# Substitutions in a minibinder against an anti-sigma factor antagonist

The target is an anti-sigma factor antagonist from Victivallales, or possibly one domain of that protein.

Target sequence: MEISFSEQDGVTVAALSGRLDSATSGEAQQALTSGLDGCGRLLLDLEKVAYVSSAGLRVFLMLAKQSRAAGGRLALCSLAPEVKEVFDISGFTALFMLLPDRVSGLNALSD

The binder is a 73-residue minibinder with two helices.

Starting design: QNMNERPLSIKDYASPKEQLAAVIYQLEDAIKHIEIVIEAEKNDDKKYYKELKKLRKKTKKNLKIAKKLYKQQ

Here is the predicted structure of the unmutated complex.
């Protein structure tokens, strides 16, 4: 799992690449939690994420908690159909702001 | 012996019964992870804790449905 951070339109964008599973989720959580520290608007770009397990879903729950505690906003975008299926089956879809692409995600986090 | 988790998509399983078994496994594993976060949050963010309990309830409902459908196969 690789993560790159950038800033675009006042939004911190974290682009994730690879698999988010039991083996990678701990490192991913640590990197994302650190990258979110002090950020008010975070967009997770999942375009290059091929797989998310239930351990990966927990990472998103922790990021949602951190964002809420900071008074911030969190969105996810570009979920592959297989990744979206995991969210839908597990009931996670309603908890997150899910956008089809980066442009939509940036617009949703703008104000 | 170095088997990873289940295949990427549940639709990759050959039969409705096998697909339901995969769904049940995933839901049980998701509930385990939701419970870990709920325990961490019960004395911290009360509003988020309530949302996590709602998520757990929905996930458990989905598990109950999947188990019922599995028995009908």
């Amino acid at each position: 799992m690789e993560i790159s951070f950038s800033e675009q339109d006042g939004v911190t964008v974290a682009a994730l690449s690879g698999r988010l599973d039991s083996a990678t989720s701990g490192e991913a959580q640590q990197a994302l939690t650190s990258g979110l520290d002090g950020c008010g608007r975070l967009l997770l770009d999942l375009e290059k994420v091929a797989y998310v397990s239930s351990a990966g879903l927990r990472v998103f729950l922790m990021l949602a908690k951190q964002s809420r505690a900071a008074g911030g906003r969190l969105a996810l975008c570009s979920l592959a159909p297989e990744v979206k299926e995991v969210f839908d089956i597990s009931g996670f879809t309603a908890l997150f702001m899910l956008l089809p692409d980066r442009v939509s995600g940036l617009n949703a986090l703008s104000d | 012996q170095n088997m990873n988790e289940r295949p990427l998509s549940i639709k990759d399983y050959a039969s409705p019964k096998e697909q339901l078994a995969a769904v049940i496994y995933q839901l049980e594993d998701a509930i385990k992870h939701i419970e870990i976060v709920i325990e961490a949050e019960k004395n911290d963010d009360k509003k988020y804790y309530k949302e996590l309990k709602k998520l757990r309830k929905k996930t458990k409902k989905n598990l109950k449905i999947a188990k019922k459908l599995y028995k009908q196969q």

The site is mostly helical. It includes target S54, A55 and R58, the nonpolar L61, M62, I89 and F92, and the basic K65 and R68. All structures and binding effects here are computed, not measured. Every substitution is in the binder, and each mutant is made from and compared with the running best, initially the starting design.

## 1. A22F

Binder A22, in helix 1, has no steady contact with the target. Predicted affinity decreases sharply with phenylalanine here, and the model cannot place the binder reliably. The contacts do not explain why.

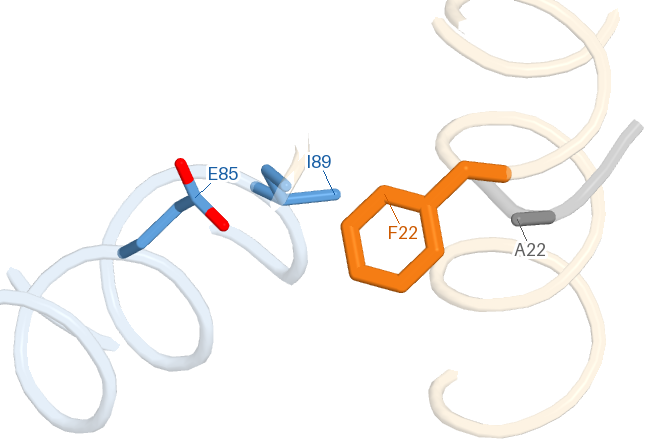
A22F near target E85 and I89, with the old side chain gray, the new one orange and target residues blue. In every panel, a dashed line is a polar contact in that particular model; the discussion ignores those that don't recur across predictions.

## 2. Y48F

Binder Y48, in helix 2, hydrogen-bonds to the backbone of target L61 and packs against A64, K65 and R68. The mutant is a poorer predicted binder. F48 lies against target L61, K65 and R68, but without a hydroxyl it loses the hydrogen bond, which probably accounts for the cost.

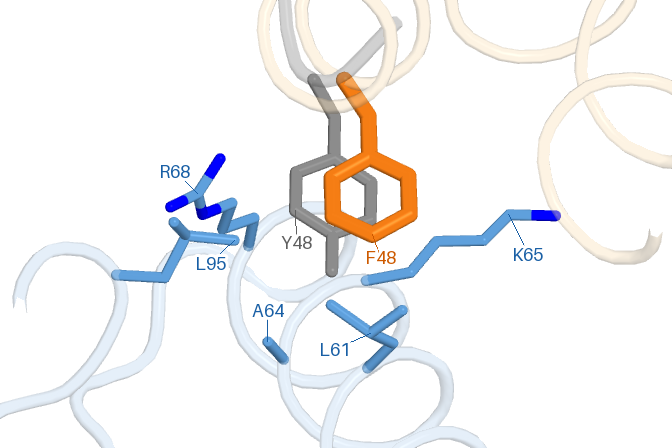
Y48F with target L61, A64, K65, R68 and L95.

## 3. I10E

Binder I10, in helix 1, touches target I89 and makes a backbone hydrogen bond to E85. The substitution is expected to enhance affinity, and the mutant becomes the running best. E10 has no steady target contact, and binder S9 loses its hydrogen bond to target E85. Two salt bridges appear, binder K11 to target E85 and binder D45 to target R68, so the benefit may be indirect.

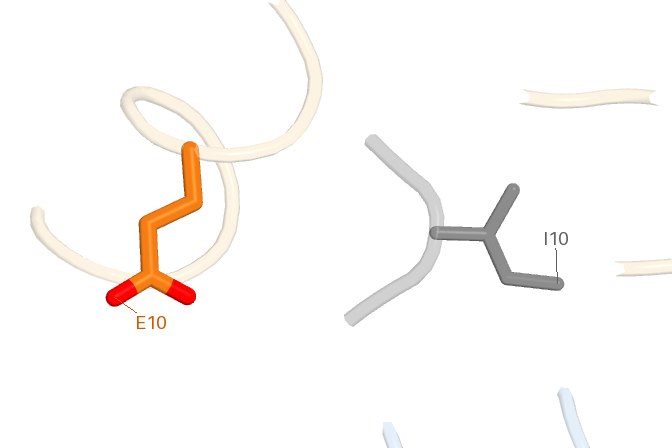
I10E, with the old binder laid onto the new pose and no target residue close enough to draw.

## 4. A30M + I34E + E41P

In helix 1, A30 makes a backbone hydrogen bond to target S54, I34 packs on target F92, and E41 forms a salt bridge with target K65. The mutant ranks worse. The binder shifts, and M30 meets target S54, L57 and F92, while E34 and P41 only graze L61 and K65, respectively. A charge in a nonpolar patch or a proline in a helix could be responsible, but neither is isolated.

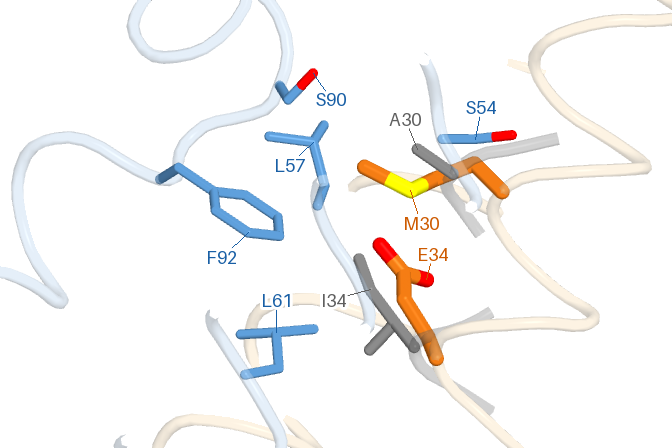
A30M and I34E with target S54, L57, L61, S90 and F92.

## 5. D29T + L55M + T59Q

Binder D29 rests against target S54. In helix 2, L55 packs on target G91 and F92, and T59 hydrogen-bonds to the backbone of target S90. Together the substitutions are computed to be highly unfavorable, with no dependable binding mode. Longer side chains may fit poorly against this stretch of target backbone, though the three effects cannot be separated.

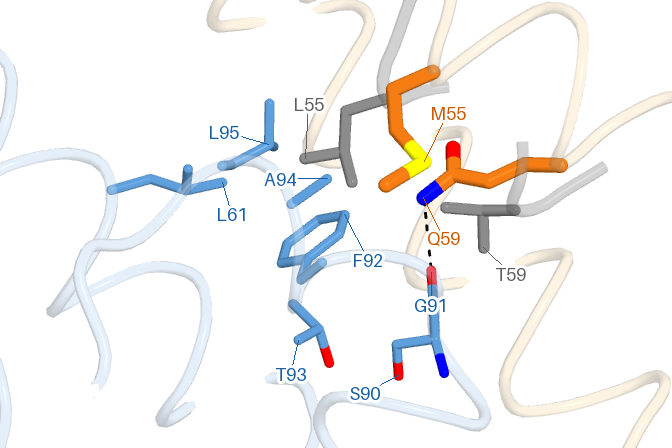
L55M and T59Q beside target L61 and S90 through L95.

## 6. D44L

Binder D44, at the end of helix 1, forms a salt bridge with target K65. Leucine is expected to reduce affinity greatly, and the binder's placement becomes uncertain. A nonpolar side chain cannot pair with the lysine's charge, which is the likely problem.

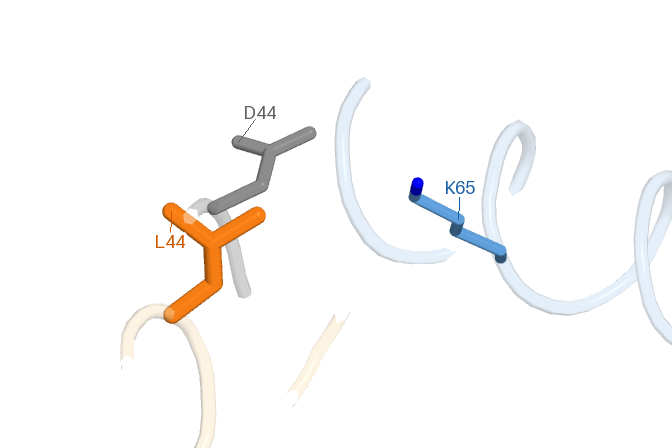
D44L with target K65.

## 7. L52F

Binder L52, in helix 2, packs against target L61. The mutant ranks far worse and yields no trustworthy complex. Phenylalanine is also hydrophobic, so its larger, rigid ring may simply not fit the space that leucine fills.

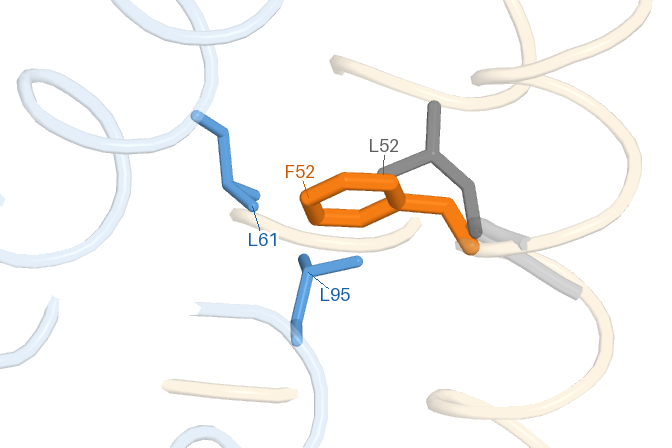
L52F near target L61 and L95, with the mutant laid onto the earlier design's pose.

## 8. E41A + L55K + K58R

Binder E41 pairs with target K65, L55 packs on target G91 and F92, and K58 touches target G91. Predicted affinity decreases steeply, leaving the binding mode unresolved. Lysine at 55 would bring a charge against a nonpolar surface, a plausible cause that is not tested alone.

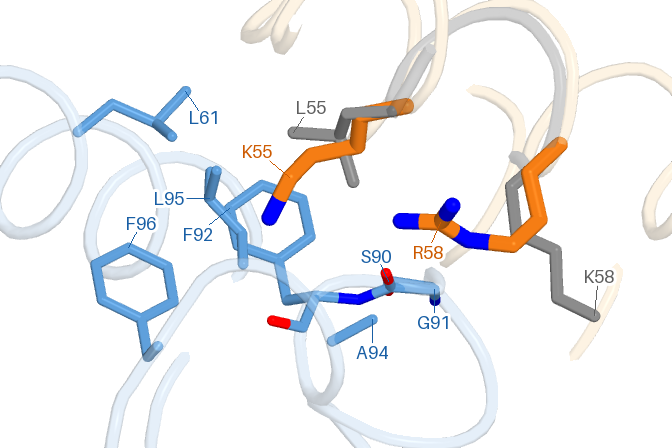
L55K and K58R near target L61, G91, F92 and L95, with the mutant laid onto the earlier design's pose.

## 9. Y48E

Binder Y48 bonds to the target L61 backbone and lies along A64, K65 and R68. The glutamate mutant is a much poorer predicted binder, with no well-defined position on the target. Although an acid might seem suited to two basic neighbors, it apparently cannot replace the ring's packing and the hydroxyl's reach.

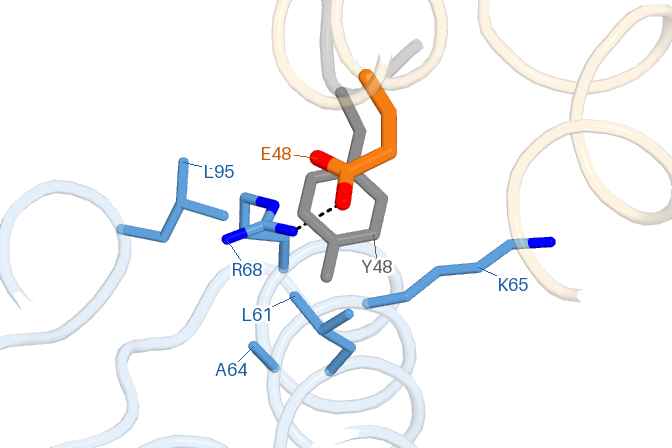
Y48E with target L61, A64, K65, R68 and L95.

## 10. V23F

Binder V23, in helix 1, packs on target I89. The substitution is computed to be strongly unfavorable. F23 touches both target E85 and I89, but binder Q26 and A30 lose their backbone hydrogen bonds to target S54, while binder D29 gains a hydrogen bond to it. The bulky ring may nudge the helix out of position.

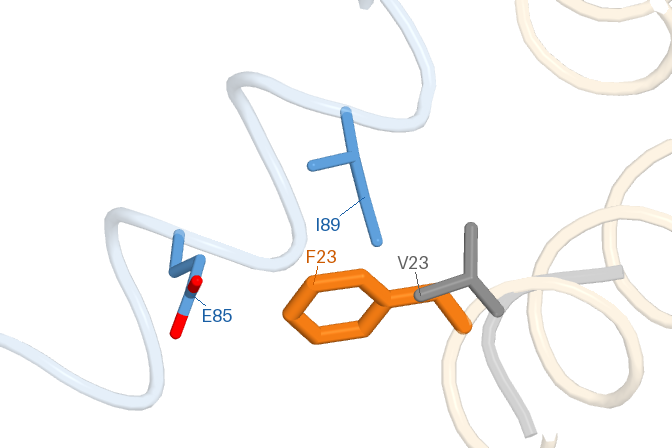
V23F with target E85 and I89.

## 11. H33G

Binder H33, in helix 1, packs against target S54, A55 and R58. With glycine, the design ranks far worse and cannot be docked with confidence. Removing the side chain gives up that packing, and glycine's flexibility may also weaken the helix.

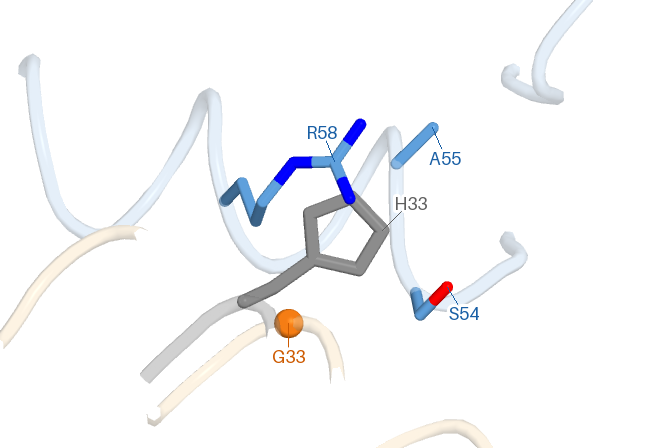
H33G with target S54, A55 and R58.

## 12. M3A + A30E + D44A

Binder M3, in the N-terminal loop, has no steady target contact. A30 makes a backbone hydrogen bond to target S54, and D44 pairs with target K65. The combination is expected to reduce affinity severely, and no reliable complex emerges. Losing the D44 charge echoes mutant 6, but a glutamate crowded in at 30 could also contribute.

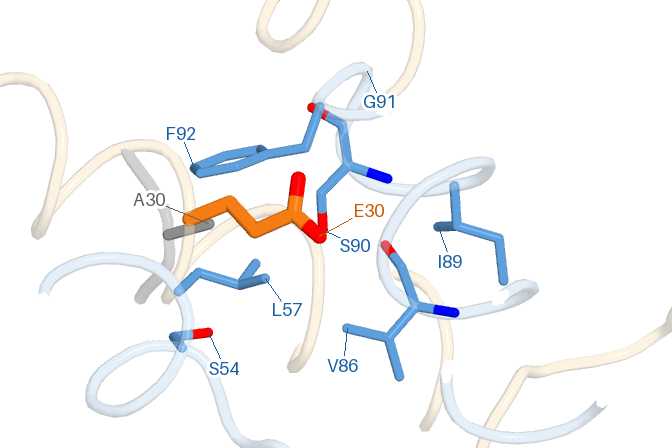
A30E near target S54, L57, I89 and F92, with the mutant laid onto the earlier design's pose.

## 13. L55Y

Binder L55 sits against target G91 and F92. Tyrosine makes this a far poorer predicted binder whose placement is uncertain. A large ring with a polar tip may suit this spot badly. Methionine and lysine also appear here in much lower-ranking mutants, but only tyrosine is tested alone.

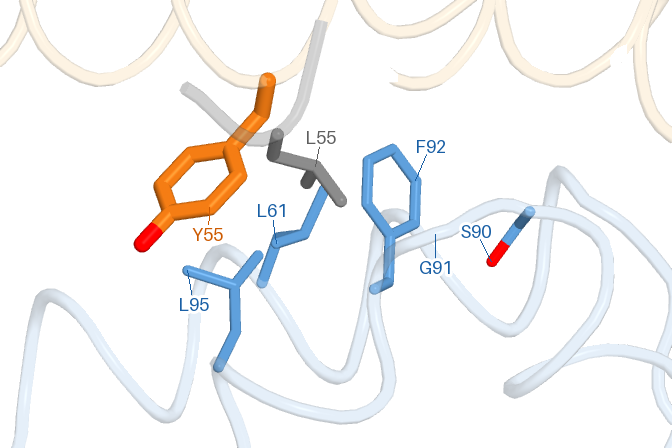
L55Y with target L61, S90, G91, F92 and L95.

## 14. Q26Y

Binder Q26, in helix 1, makes a backbone hydrogen bond to target S54, hydrogen-bonds to S90 and touches V86. Predicted affinity increases, and this mutant is the new running best. Y26 hydrogen-bonds to the backbone of target V52 and S53 and packs against S53, S54, L57 and V86. Tyrosine probably suits the spot because its ring covers nonpolar surface while its hydroxyl reaches the target loop. Binder L8 also gains packing on target I89.

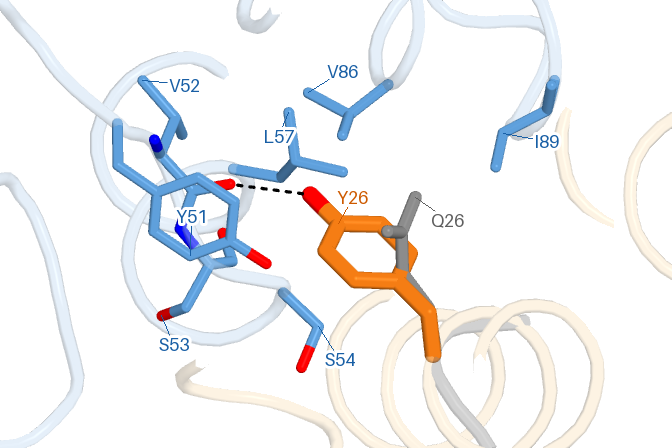
Q26Y with target Y51, V52, S53, S54, L57, V86 and I89.

## 15. P16L + A22F + E41S

Binder P16 and A22, both in helix 1, have no steady target contact, while E41 forms a salt bridge with target K65. The mutant ranks better, and all three substitutions carry forward. L16 and F22 make no steady contact either, S41 only brushes target K65, and binder L8 loses its packing on target V86 and I89. These contacts do not explain the gain, and no single substitution can be credited. A22F ranks far worse alone in mutant 1, so its effect may depend on the surrounding sequence.

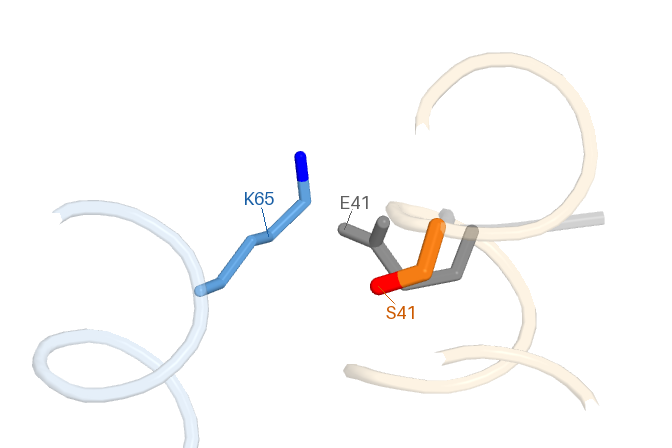
E41S with target K65.

## 16. V23S + I34A + K58L

Binder V23 packs on target I89, I34 packs on target F92, and K58 only skims target G91. The set is computed to be unfavorable. A34 still reaches target F92, but S23 and L58 have no steady partner. Binder L52 and L55 also lose contact with target L61, and binder Y26 with target L57. Thinner hydrophobic packing is a likely cause.

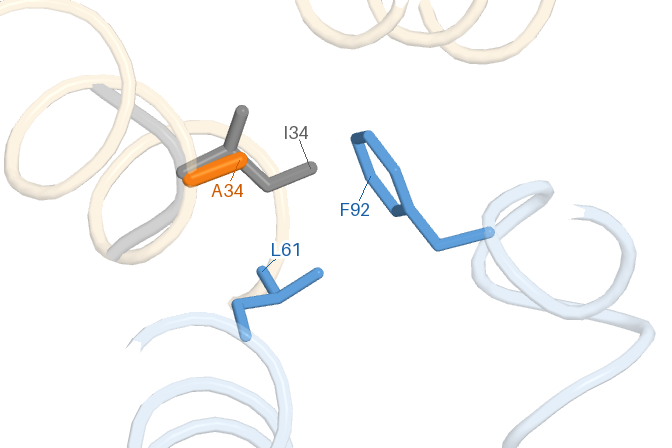
I34A with target L61 and F92.

## 17. Y26N + H33R + S41E

Binder Y26 bonds to the target V52 and S53 backbone, H33 packs on target S54, A55 and R58, and S41 lightly touches target K65. Predicted affinity decreases greatly, and the binder has no convincing placement. Asparagine lacks tyrosine's reach, and arginine at 33 could repel target R58, though neither effect is isolated.

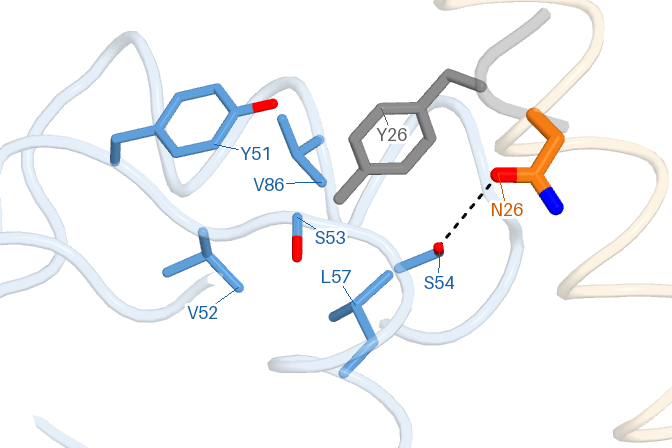
Y26N with target Y51, V52, S53, S54, L57 and V86.

## 18. V37I

Binder V37, in helix 1, packs against target R58, L61 and M62. The mutant ranks about the same, so the running best keeps valine. I37 touches target R58 and L61 but not M62, and binder L55 loses contact with target L61. The extra carbon seems to be tolerated without adding useful packing.

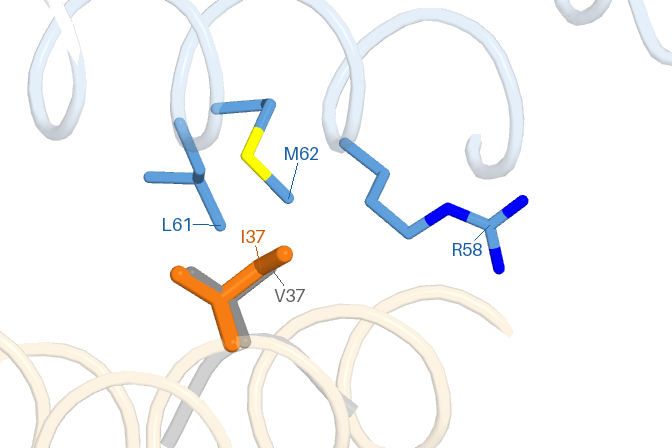
V37I with target R58, L61 and M62.

## 19. A40W + D44Q + Y48E

Binder A40 grazes target K65, D44 forms a salt bridge with it, and Y48 bonds to the target L61 backbone while packing on A64, K65 and R68. The mutant is a much poorer predicted binder, without a reliable binding mode. This agrees with the single substitutions at 44 and 48, and the tryptophan's own effect remains unknown.

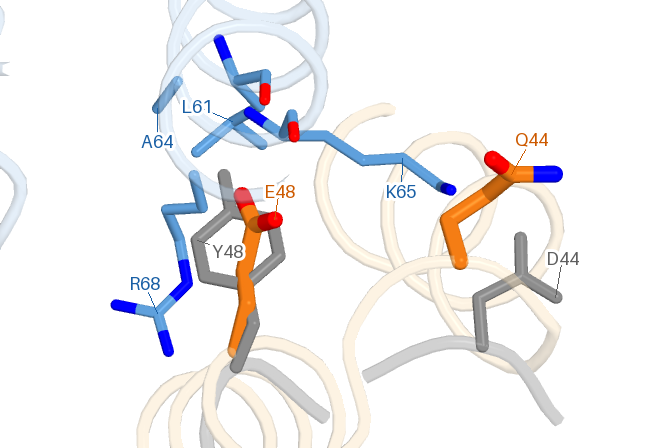
Y48E and D44Q near target L61, A64, K65 and R68, with the mutant laid onto the earlier design's pose.

## The final design and what the target wants

The overall best is mutant 15, which carries I10E + P16L + A22F + Q26Y + E41S. It ranks far better than the start, and its interface is predicted with confidence.

Final sequence: QNMNERPLSEKDYASLKEQLAFVIYYLEDAIKHIEIVIEASKNDDKKYYKELKKLRKKTKKNLKIAKKLYKQQ

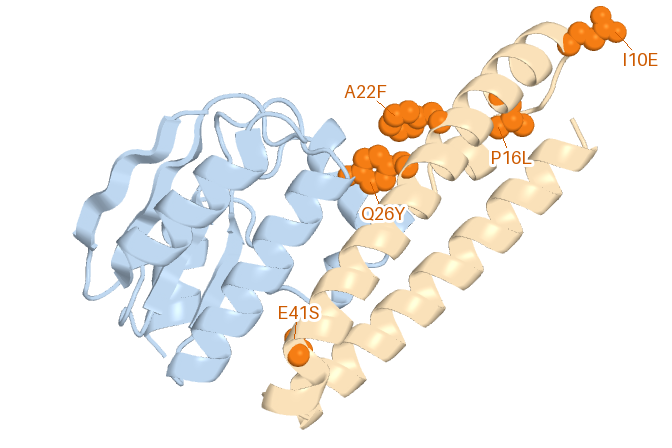
The final complex, with the target pale blue, the binder pale orange and side chains that differ from the start as orange spheres.

The predictions favor a tyrosine toward each end of the interface, packing with its ring and hydrogen-bonding to target backbone: binder Y26 at target V52 and S53, and binder Y48 at target L61. Between them, they favor aliphatic side chains of moderate size. Binder V23 and L27 meet target I89, binder I34 and L55 meet target F92, and binder L52 and V37 meet target L61, with isoleucine about equal at 37.

Polar residues complete the modelled interface. Binder H33 lies against target S54, A55 and R58, binder D29 hydrogen-bonds to target S54, and binder T59 and N62 bond to the backbone of target S90 and I89. Acids at binder 44 and 45 pair with target K65 and R68, whereas the acid at 41 appears dispensable in the final sequence.

The predictions argue against aromatic rings at binder 23, 52 and 55, glycine at 33, leucine in place of the acid at 44, and phenylalanine or glutamate at 48.